Fitting an antibody to a winged helix domain

The antibody in this study covers a largely helical patch on a winged helix-turn-helix domain-containing protein from the TACK group of archaea. Along that surface, aromatic and aliphatic side chains alternate with basic ones, giving way to a pair of aspartates and a neighbouring loop and strands. All structures and binding outcomes here come from computer prediction, not from measurement.

The target sequence is: MMQKKKKANVPIYKVANDILLEIMDAGEISLERLALKTGYSEYDIVKAWRSIMDDVNYIGFTEDRVFFVFKKYREEAKKDAQRLRQLREEGEEGEVMEVV

The starting antibody variable domains are: VH: EVQLQQSGPELVQPGASVKISCKTSGYRGTRQSIHWVKQSHGKSLEWIGGISLRRGRASYKQSFKDKATLTVDKSSSTAYMELNSLTSEDSAVYYCATNTFDYWGQGTLVTVSA VL: DILLTQSPAILSVSPGERVSFSCRASQSIFFILHWFQQRINGSPRLLIEYSMSSMSGIPSRFSGSGSGTDFTLTINSVESEDIADYYCQQVRKRSFTFGSGTKLEIK

Here is the predicted structure of the unmutated complex.
Amino acid sequence: MMQKKKKANVPIYKVANDILLEIMDAGEISLERLALKTGYSEYDIVKAWRSIMDDVNYIGFTEDRVFFVFKKYREEAKKDAQRLRQLREEGEEGEVMEVV
Amino acid sequence: EVQLQQSGPELVQPGASVKISCKTSGYRGTRQSIHWVKQSHGKSLEWIGGISLRRGRASYKQSFKDKATLTVDKSSSTAYMELNSLTSEDSAVYYCATNTFDYWGQGTLVTVSA
Amino acid sequence: DILLTQSPAILSVSPGERVSFSCRASQSIFFILHWFQQRINGSPRLLIEYSMSSMSGIPSRFSGSGSGTDFTLTINSVESEDIADYYCQQVRKRSFTFGSGTKLEIK
């Protein structure tokens, strides 16, 4: 019947926060996999990324459509993602904190 | 509604510097940035660089690294671009735009006299 | 840098005709391409974002298509107010390159 539905009408800042958490946790994740994992369309993910990329200089986007955390920041990013997931489980939510 | 208001036209001599402002209104958020674009008369558009409003961190096209300096004043929501060591080749209209390029300033004409 | 090649440099058409603008990228930019209109003495105006998404307030006669390296902007039935220069821009990566533009003229 239906696979995972694409999320719509979500504010761009929420899409941005969600994808940052997934990228920081994974260290490296393709656009396709990120869309499957978050439920956002590839279009919405790219639009959200473009809106924040100047501020998140520790993340890159390759020609093969892979998001990655630059090597020297990967351990710190992963810890920050885990901390932010914990805060969400406790009902506290805000902007994704800076890794750098 | 987002609005980008640029400073007025500049007539300057070779070797001088000029500082162009881009005042933002309605452009809310902590992860926003302002980008700068050059358009010489009768030519296409050329990206110069962009600056994060939150961090004040700038990035530049390599060819503009020694020509342009981007800064921001968070308290007034104003971005600045300074162009140094001006030559006639720097005569152009300069635009500021939002990082998604959906909003543009009206442009600032810089004329470097011969 | 990703080079964008726009063709033709000038399109000269009669009112009511269908017209297409071509933009080719030197490497894949997926769907991450914008189309702009610039009227004389005006600022660039974003018409189509991400290859095919029309901005709010853009007349329905404008549409975009393509992915990878080949992109097209189409005006279904040209009106006199469409006289302008049209630019494509890749926004996949810095340096956010623009094409050289296509001038639309009305015969």
């Amino acid at each position: 019947m239906m696979q995972k539905k694409k999320k719509a009408n979500v504010p761009i800042y929420k899409v941005a926060n969600d994808i940052l958490l997934e990228i920081m946790d994974a260290g490296e994740i393709s656009l396709e996999r990120l869309a499957l994992k978050t439920g956002y369309s590839e279009y919405d993910i790219v639009k959200a990324w473009r809106s924040i990329m100047d501020d998140v200089n520790y993340i890159g986007f390759t020609e093969d459509r892979v998001f990655f955390v630059f090597k020297k920041y990967r351990e710190e990013a992963k810890k920050d993602a885990q901390r932010l997931r914990q805060l969400r489980e406790e009902g506290e939510e805000g902007e994704v904190m800076e890794v750098v | 509604e987002v609005q980008l208001q640029q400073s007025g036209p500049e007539l300057v001599q070779p070797g001088a510097s000029v500082k162009i402002s881009c005042k933002t209104s309605g452009y809310r958020g902590t992860r926003q940035s302002i980008h700068w674009v050059k358009q010489s008369h009768g030519k296409s558009l050329e990206w110069i660089g962009g600056i994060s409003l939150r961090r004040g961190r700038a990035s530049y096209k390599q060819s503009f690294k020694d020509k342009a300096t981007l800064t921001v004043d968070k308290s007034s929501s104003t971005a600045y671009m300074e162009l140094n060591s001006l030559t006639s080749e720097d005569s152009a209209v300069y635009y500021c735009a939002t990082n998604t390029f959906d909003y543009w300033g009206q442009g600032t004409l810089v004329t470097v006299s011969a | 840098d990703i080079l964008l090649t726009q063709s033709p440099a000038i399109l000269s058409v009669s009112p009511g005709e269908r017209v297409s603008f071509s933009c080719r990228a030197s490497q894949s930019i997926f769907f991450i391409l914008h189309w702009f209109q610039q009227r004389i003495n005006g600022s660039p105006r974003l018409l189509i974002e991400y290859s095919m998404s029309s901005m709010s307030g853009i007349p329905s006669r404008f549409s975009g298509s393509g992915s990878g390296t080949d992109f097209t902007l189409t005006i279904n039935s040209v009106e006199s107010e469409d006289i302008a220069d049209y630019y494509c821009q890749q926004v996949r990566k810095r340096s956010f390159t623009f094409g050289s533009g296509t001038k639309l003229e009305i015969k």

Antibody residues are marked HC (heavy chain) or LC (light chain) and numbered sequentially along each chain; unmarked residues belong to the target. Each mutant is compared with the template, the best design so far, which changes only when a mutant beats it.

What happens with HC Ser52Phe and LC Phe30Leu/Ile32Ala? Result: the mutant ranks far worse and has no reliable pose. In the template, HC Ser52 hydrogen-bonds to Asp55, LC Phe30 rests against Leu31 and Arg65, and LC Ile32 against Val46. Losing a hydroxyl while shrinking two hydrophobic side chains could hurt on both chains.

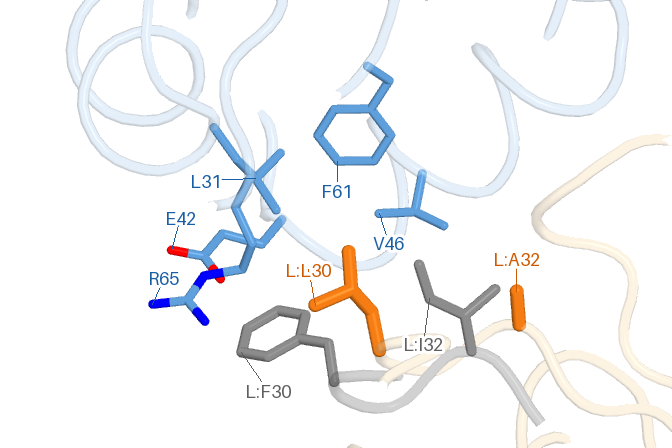
LC Phe30Leu/Ile32Ala near Leu31, Val46 and Arg65, with old side chains gray, new ones orange and target residues blue. Each close-up shows one of several predicted models, with close polar atoms joined by dashes; some don't hold up in repeat predictions, and the text doesn't count them.

How does LC Phe30Leu/Glu49Tyr fare? Result: it is expected to be a much weaker binder, with no dependable placement. LC Glu49, a framework residue, hydrogen-bonds to Tyr43 and forms a salt bridge with Lys47. Tyrosine cannot supply that charge, though the smaller side chain at LC 30 may share the blame.

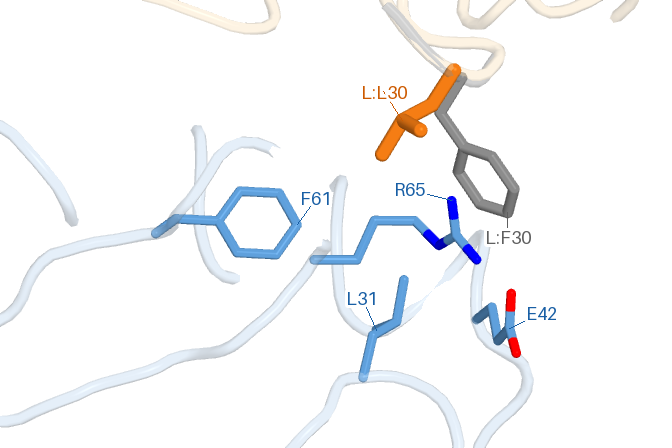
LC Phe30Leu beside Leu31 and Arg65, overlaid on the template pose.

What about HC Asn99Gly with LC Glu49Ala/Val91Ile? Result: the modelled interaction gets far weaker, and the pose is uncertain. HC Asn99 in CDR-H3 hydrogen-bonds to Arg50 and the Ser51 backbone, while LC Val91 also holds Arg50. Glycine may loosen the loop just as alanine removes the bridge to Lys47.

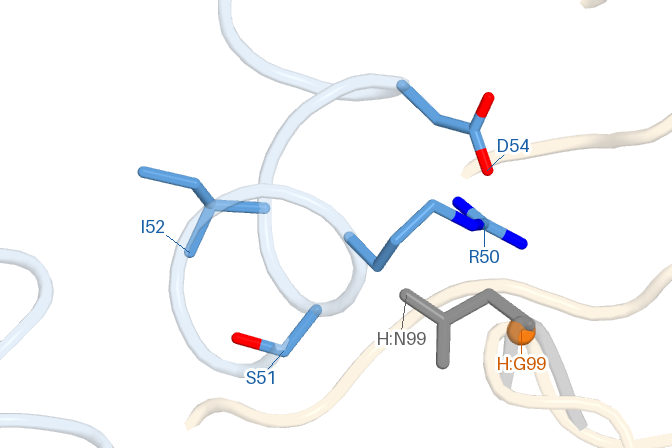
HC Asn99Gly near Arg50 and Ser51, in the template pose.

Does HC Ser33Glu/Asn99Arg with LC Phe31Val change things? Result: it ranks much worse, without a trustworthy complex. Glutamate replaces a hydrogen-bond partner of Asp54, and arginine replaces one of Arg50, so both risk like-charge repulsion. Valine also removes the ring that lies against Tyr43 and Val46.

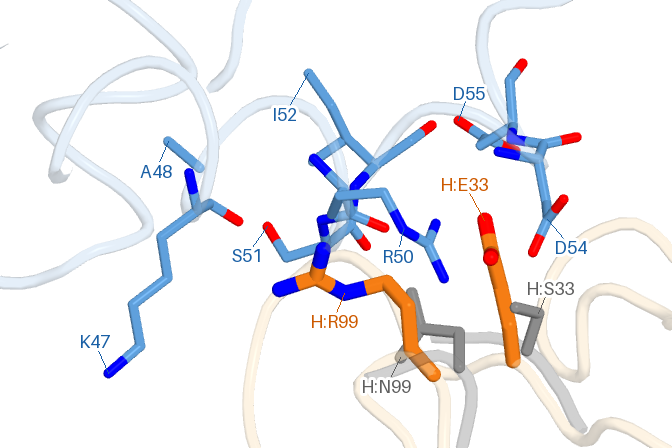
HC Ser33Glu/Asn99Arg around Arg50 and Asp54, overlaid on the template pose.

And HC Ser33Thr/Arg57Lys with LC Tyr50Val? Result: predicted binding is far weaker, and no pose is convincing. The HC mutations conserve the chemistry facing Asp54 and Asn57. That makes the loss of LC Tyr50, which covers Tyr43 and Lys47, a plausible but unproven cause.

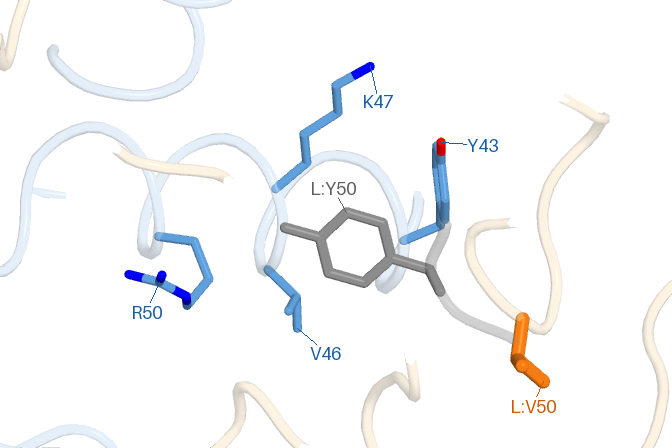
LC Tyr50Val near Tyr43 and Lys47, in the template pose.

What comes of HC Arg55Gly/Phe101Trp with LC Phe31Tyr? Result: a much worse ranking, with no secure pose. Glycine deletes a side chain lying against Asp55. The other mutations enlarge rings near Arg50 and against Tyr43 and Val46, where room may be limited.

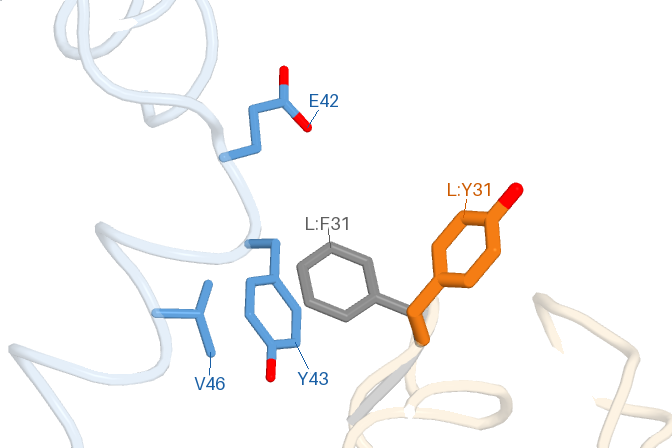
LC Phe31Tyr beside Tyr43 and Val46, overlaid on the template pose.

How about HC Arg54Pro with LC Ile32Phe/Glu49Gln? Result: it ranks about the same, so the template stays. The antibody sits differently, however. The salt bridges from HC 54 to Asp55 and LC 49 to Lys47 disappear, and LC Phe32 meets Met24, Asp80 and Leu84 instead of Val46. This tie says little about what the original site tolerates.

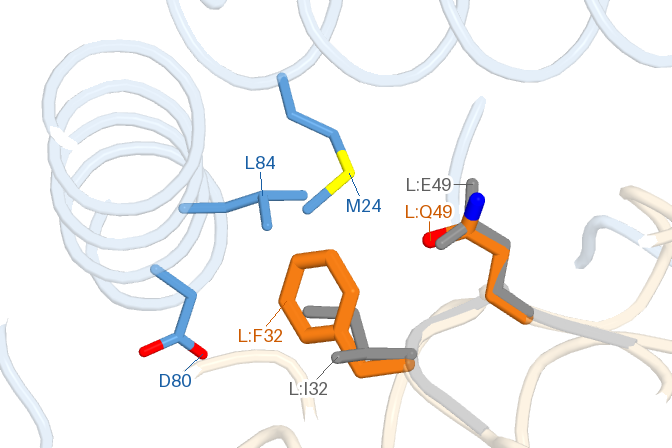
LC Ile32Phe/Glu49Gln with Met24, Asp80 and Leu84, the template laid onto the mutant's pose.

What does HC Arg57Leu with LC Ser53Glu/Phe96Asp do? Result: the modelled interaction gets weaker. HC Leu57 adds contact with Asp55, and LC 53 still only grazes Tyr43. LC Asp96 gains a salt bridge to Arg50 but gives up the ring's packing on Arg50 and Met53. The hydrogen bond from LC Val91 to Arg50 and the bridge from HC Arg54 to Asp55 also go, so the new charge pair apparently fails to cover the losses.

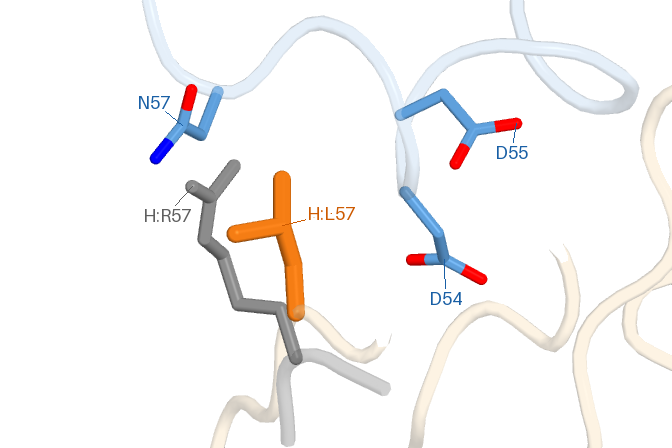
HC Arg57Leu near Asp54, Asp55 and Asn57.

Where does HC His35Thr with LC Glu49Met land? Result: it is expected to bind far more weakly, and its placement is unresolved. Threonine may be too short to replace the histidine's hydrogen bond to Asp54, and methionine cannot pair with the charge of Lys47.

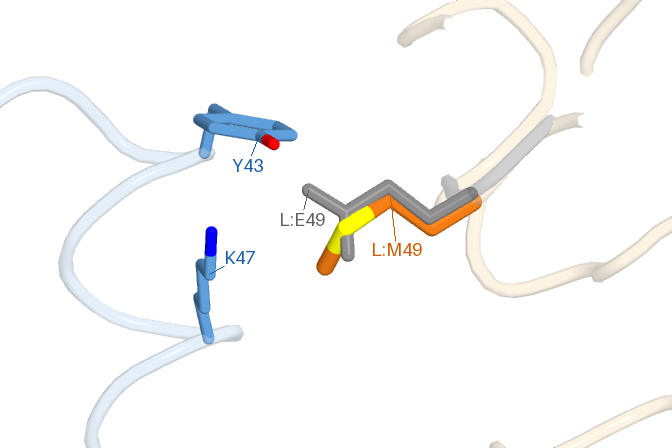
LC Glu49Met near Tyr43 and Lys47, in the template pose.

What is the effect of HC Gly29Asp/Gln32Arg/Arg57Trp? Result: the mutant ranks better and becomes the template. HC 29 and 32 previously made no steady contact; now the aspartate meets Tyr13 and the arginine brushes Asp55. The broad tryptophan ring covers Asp55 as well as Asn57. Any of these may contribute.

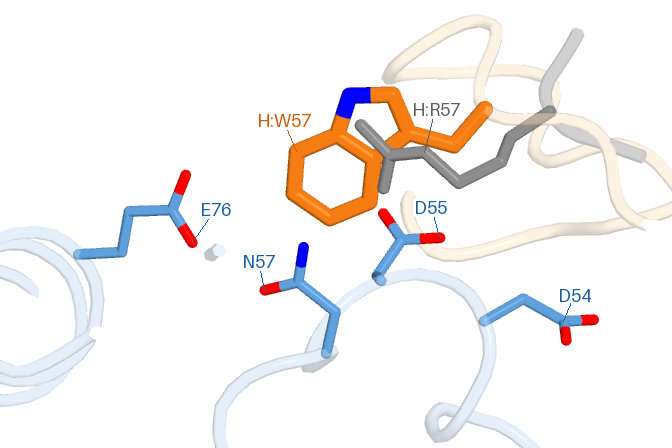
HC Arg57Trp beside Asp55 and Asn57.

How does HC Arg54Asp with LC Phe30Tyr compare? Result: a stronger binder is predicted, and both mutations carry forward. LC Tyr30 keeps the ring against Arg65, touches Leu31 and adds hydrogen bonds to Glu42 and Arg65. That seems the likelier source of the gain, since HC Asp54 trades a salt bridge with Asp55 for a like-charge neighbour, and HC Asp29 loses Tyr13.

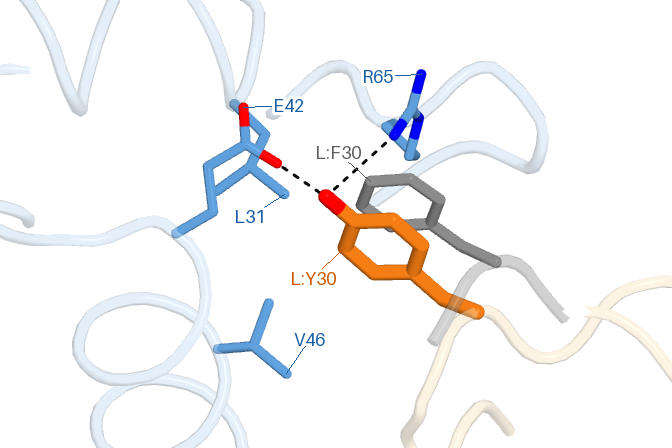
LC Phe30Tyr among Leu31, Glu42 and Arg65.

What follows from HC Arg31Lys/Thr100Asn with LC Glu49Trp? Result: it ranks far worse, with no reliable docking. In this template HC Arg31 hydrogen-bonds to Asn17 and lies against Ile52 and Asp55, while HC Thr100 touches Ser51. Both substitutions are fairly mild, whereas tryptophan puts a bulky neutral ring where an acid paired with Lys47.

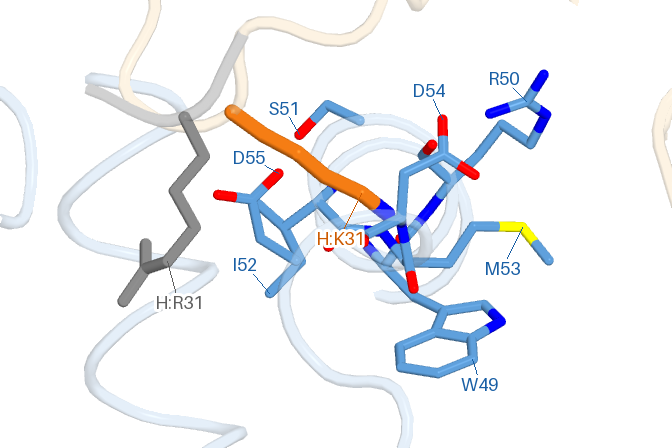
HC Arg31Lys near Ile52 and Asp55, overlaid on the template pose.

And HC Arg55Ser with LC Phe31Lys/Ser53Asp? Result: the modelled interaction weakens sharply, leaving the pose in doubt. HC Arg55 now hydrogen-bonds to the Asp55 backbone, touches Val99 and bridges to Glu76 and Asp80; serine lacks its reach and charge. The LC mutations place charges where a ring and a hydroxyl met Tyr43.

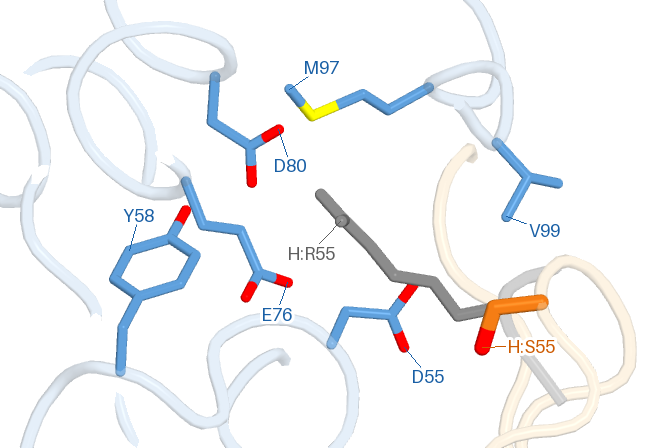
HC Arg55Ser with Asp55, Glu76 and Asp80, in the template pose.

What about HC Asp29Glu/Arg55Thr/Thr100Ser? Result: much weaker binding is expected, and no pose is well supported. HC Asp29 only skims Val96, and serine is a small change beside Ser51. Losing the long, positive HC Arg55 is the likeliest explanation.

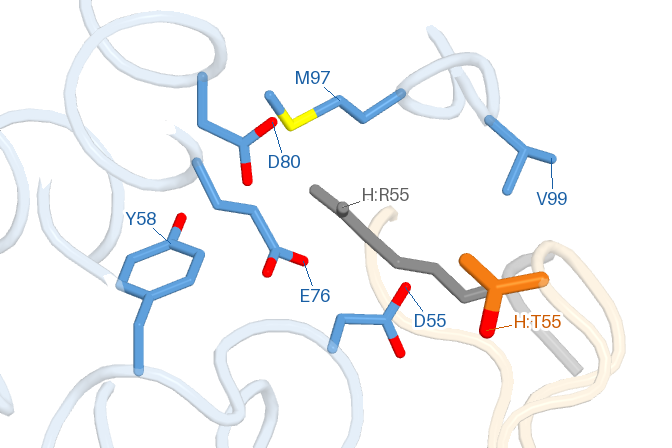
HC Arg55Thr near Asp55, Glu76 and Asp80, overlaid on the template pose.

How does HC Thr30Asn with LC Val91Leu perform? Result: it ranks worse. HC Asn30 keeps Tyr13 and hydrogen-bonds to the Gly94 backbone, but loses Glu95 and a backbone hydrogen bond with Met97. LC Leu91 rests against Arg50 without valine's backbone hydrogen bond. Both mutations remove branching next to the backbone, which may shift the loops.

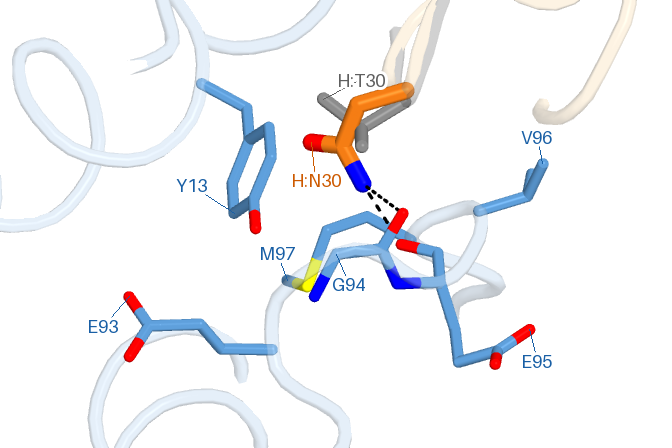
HC Thr30Asn near Tyr13, Gly94 and Met97.

What happens with HC Arg31Thr and LC Tyr30Met? Result: predicted binding is essentially unchanged, and the template is kept. HC Thr31 makes no lasting contact, LC Met30 retains Arg65 packing without the tyrosine's hydrogen bonds, and HC Arg55 loses its bridge to Asp80. The contacts do not explain the tie, but they caution against calling those interactions essential.

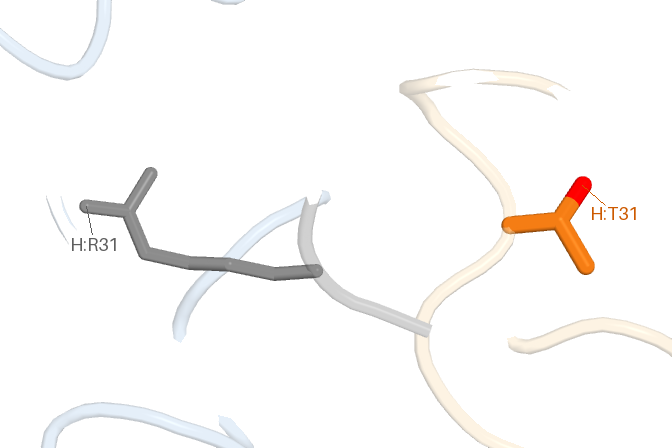
HC Arg31Thr with the template laid onto the mutant's pose and no target residue close enough to draw.

What does HC Arg55Thr with LC Phe31Trp bring? Result: a far worse ranking and no credible pose. Threonine again removes the arginine's reach toward the acidic residues, and tryptophan may crowd Tyr43 and Val46. Their effects cannot be separated.

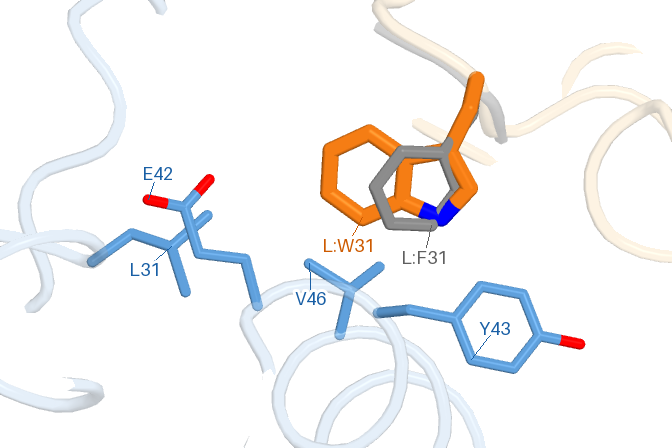
LC Phe31Trp beside Tyr43 and Val46, in the template pose.

How does HC Arg31Phe/Phe101Tyr with LC Arg92Met fare? Result: the modelled interaction gets stronger, making this the new template. HC Phe31 gives up the arginine's contacts and only grazes Ser51, while HC 101 remains marginal to Arg50. LC Met92 loses a hydrogen bond to the Thr62 backbone but lies against Glu63 as well as Phe61. Elsewhere, HC Asn99 gains a hydrogen bond to the Arg50 backbone, and LC Tyr30 and LC Phe31 settle against Glu42. The gain may reflect this broader adjustment, despite lost contacts with Asp80 and Ser51.

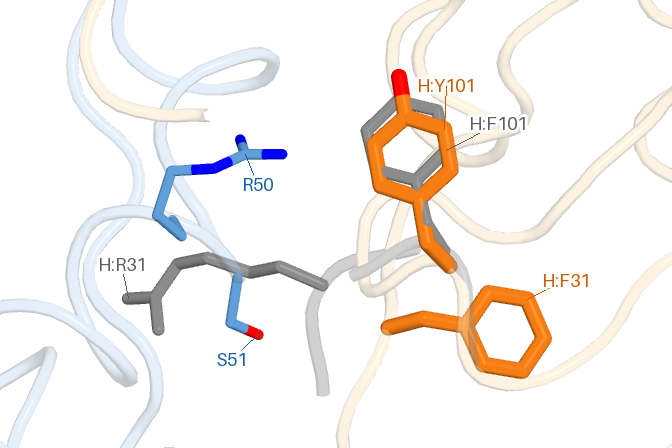
HC Arg31Phe/Phe101Tyr near Arg50 and Ser51, the template laid onto the mutant's pose.

This mutant is the best overall, ranking far above the start with a confidently predicted interface. It carries HC Gly29Asp/Arg31Phe/Gln32Arg/Arg54Asp/Arg57Trp/Phe101Tyr and LC Phe30Tyr/Arg92Met.

Its sequence is: VH: EVQLQQSGPELVQPGASVKISCKTSGYRDTFRSIHWVKQSHGKSLEWIGGISLDRGWASYKQSFKDKATLTVDKSSSTAYMELNSLTSEDSAVYYCATNTYDYWGQGTLVTVSA VL: DILLTQSPAILSVSPGERVSFSCRASQSIYFILHWFQQRINGSPRLLIEYSMSSMSGIPSRFSGSGSGTDFTLTINSVESEDIADYYCQQVMKRSFTFGSGTKLEIK

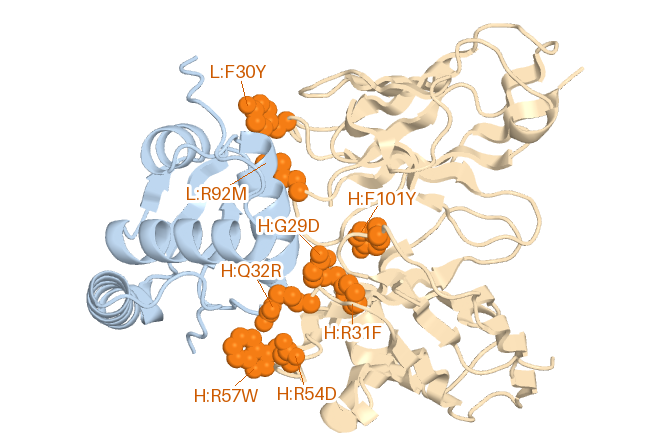
The final complex, with the target pale blue, the antibody pale orange and side chains that differ from the start as orange spheres.

For this target, the predictions favor hydrogen-bond donors and positive charge around the two aspartates. HC Ser33, HC His35 and LC Arg94 serve Asp54, while HC Arg32, HC Ser52 and HC Arg55 serve Asp55, with HC Trp57 spanning Asp55 and Asn57. An acid is nevertheless tolerated at HC 54. Arg50 is held by hydrogen bonds from HC Asn99 and the LC Val91 backbone, with LC Phe96 covering it and Met53.

Around Tyr43, Val46 and Lys47, the favored partners are rings at LC 31 and 50, a compact hydrophobe at LC 32 and glutamate at LC 49. Toward the edge, LC Tyr30 suits Glu42 and Arg65, and LC Met92 suits Phe61 and Glu63.

The predictions argue against shortening HC Arg55, replacing LC Phe31, neutralizing LC Glu49 in this pose, or trading the LC Phe96 ring for a charge. Since every mutant combines mutations, these preferences remain inferences rather than isolated effects.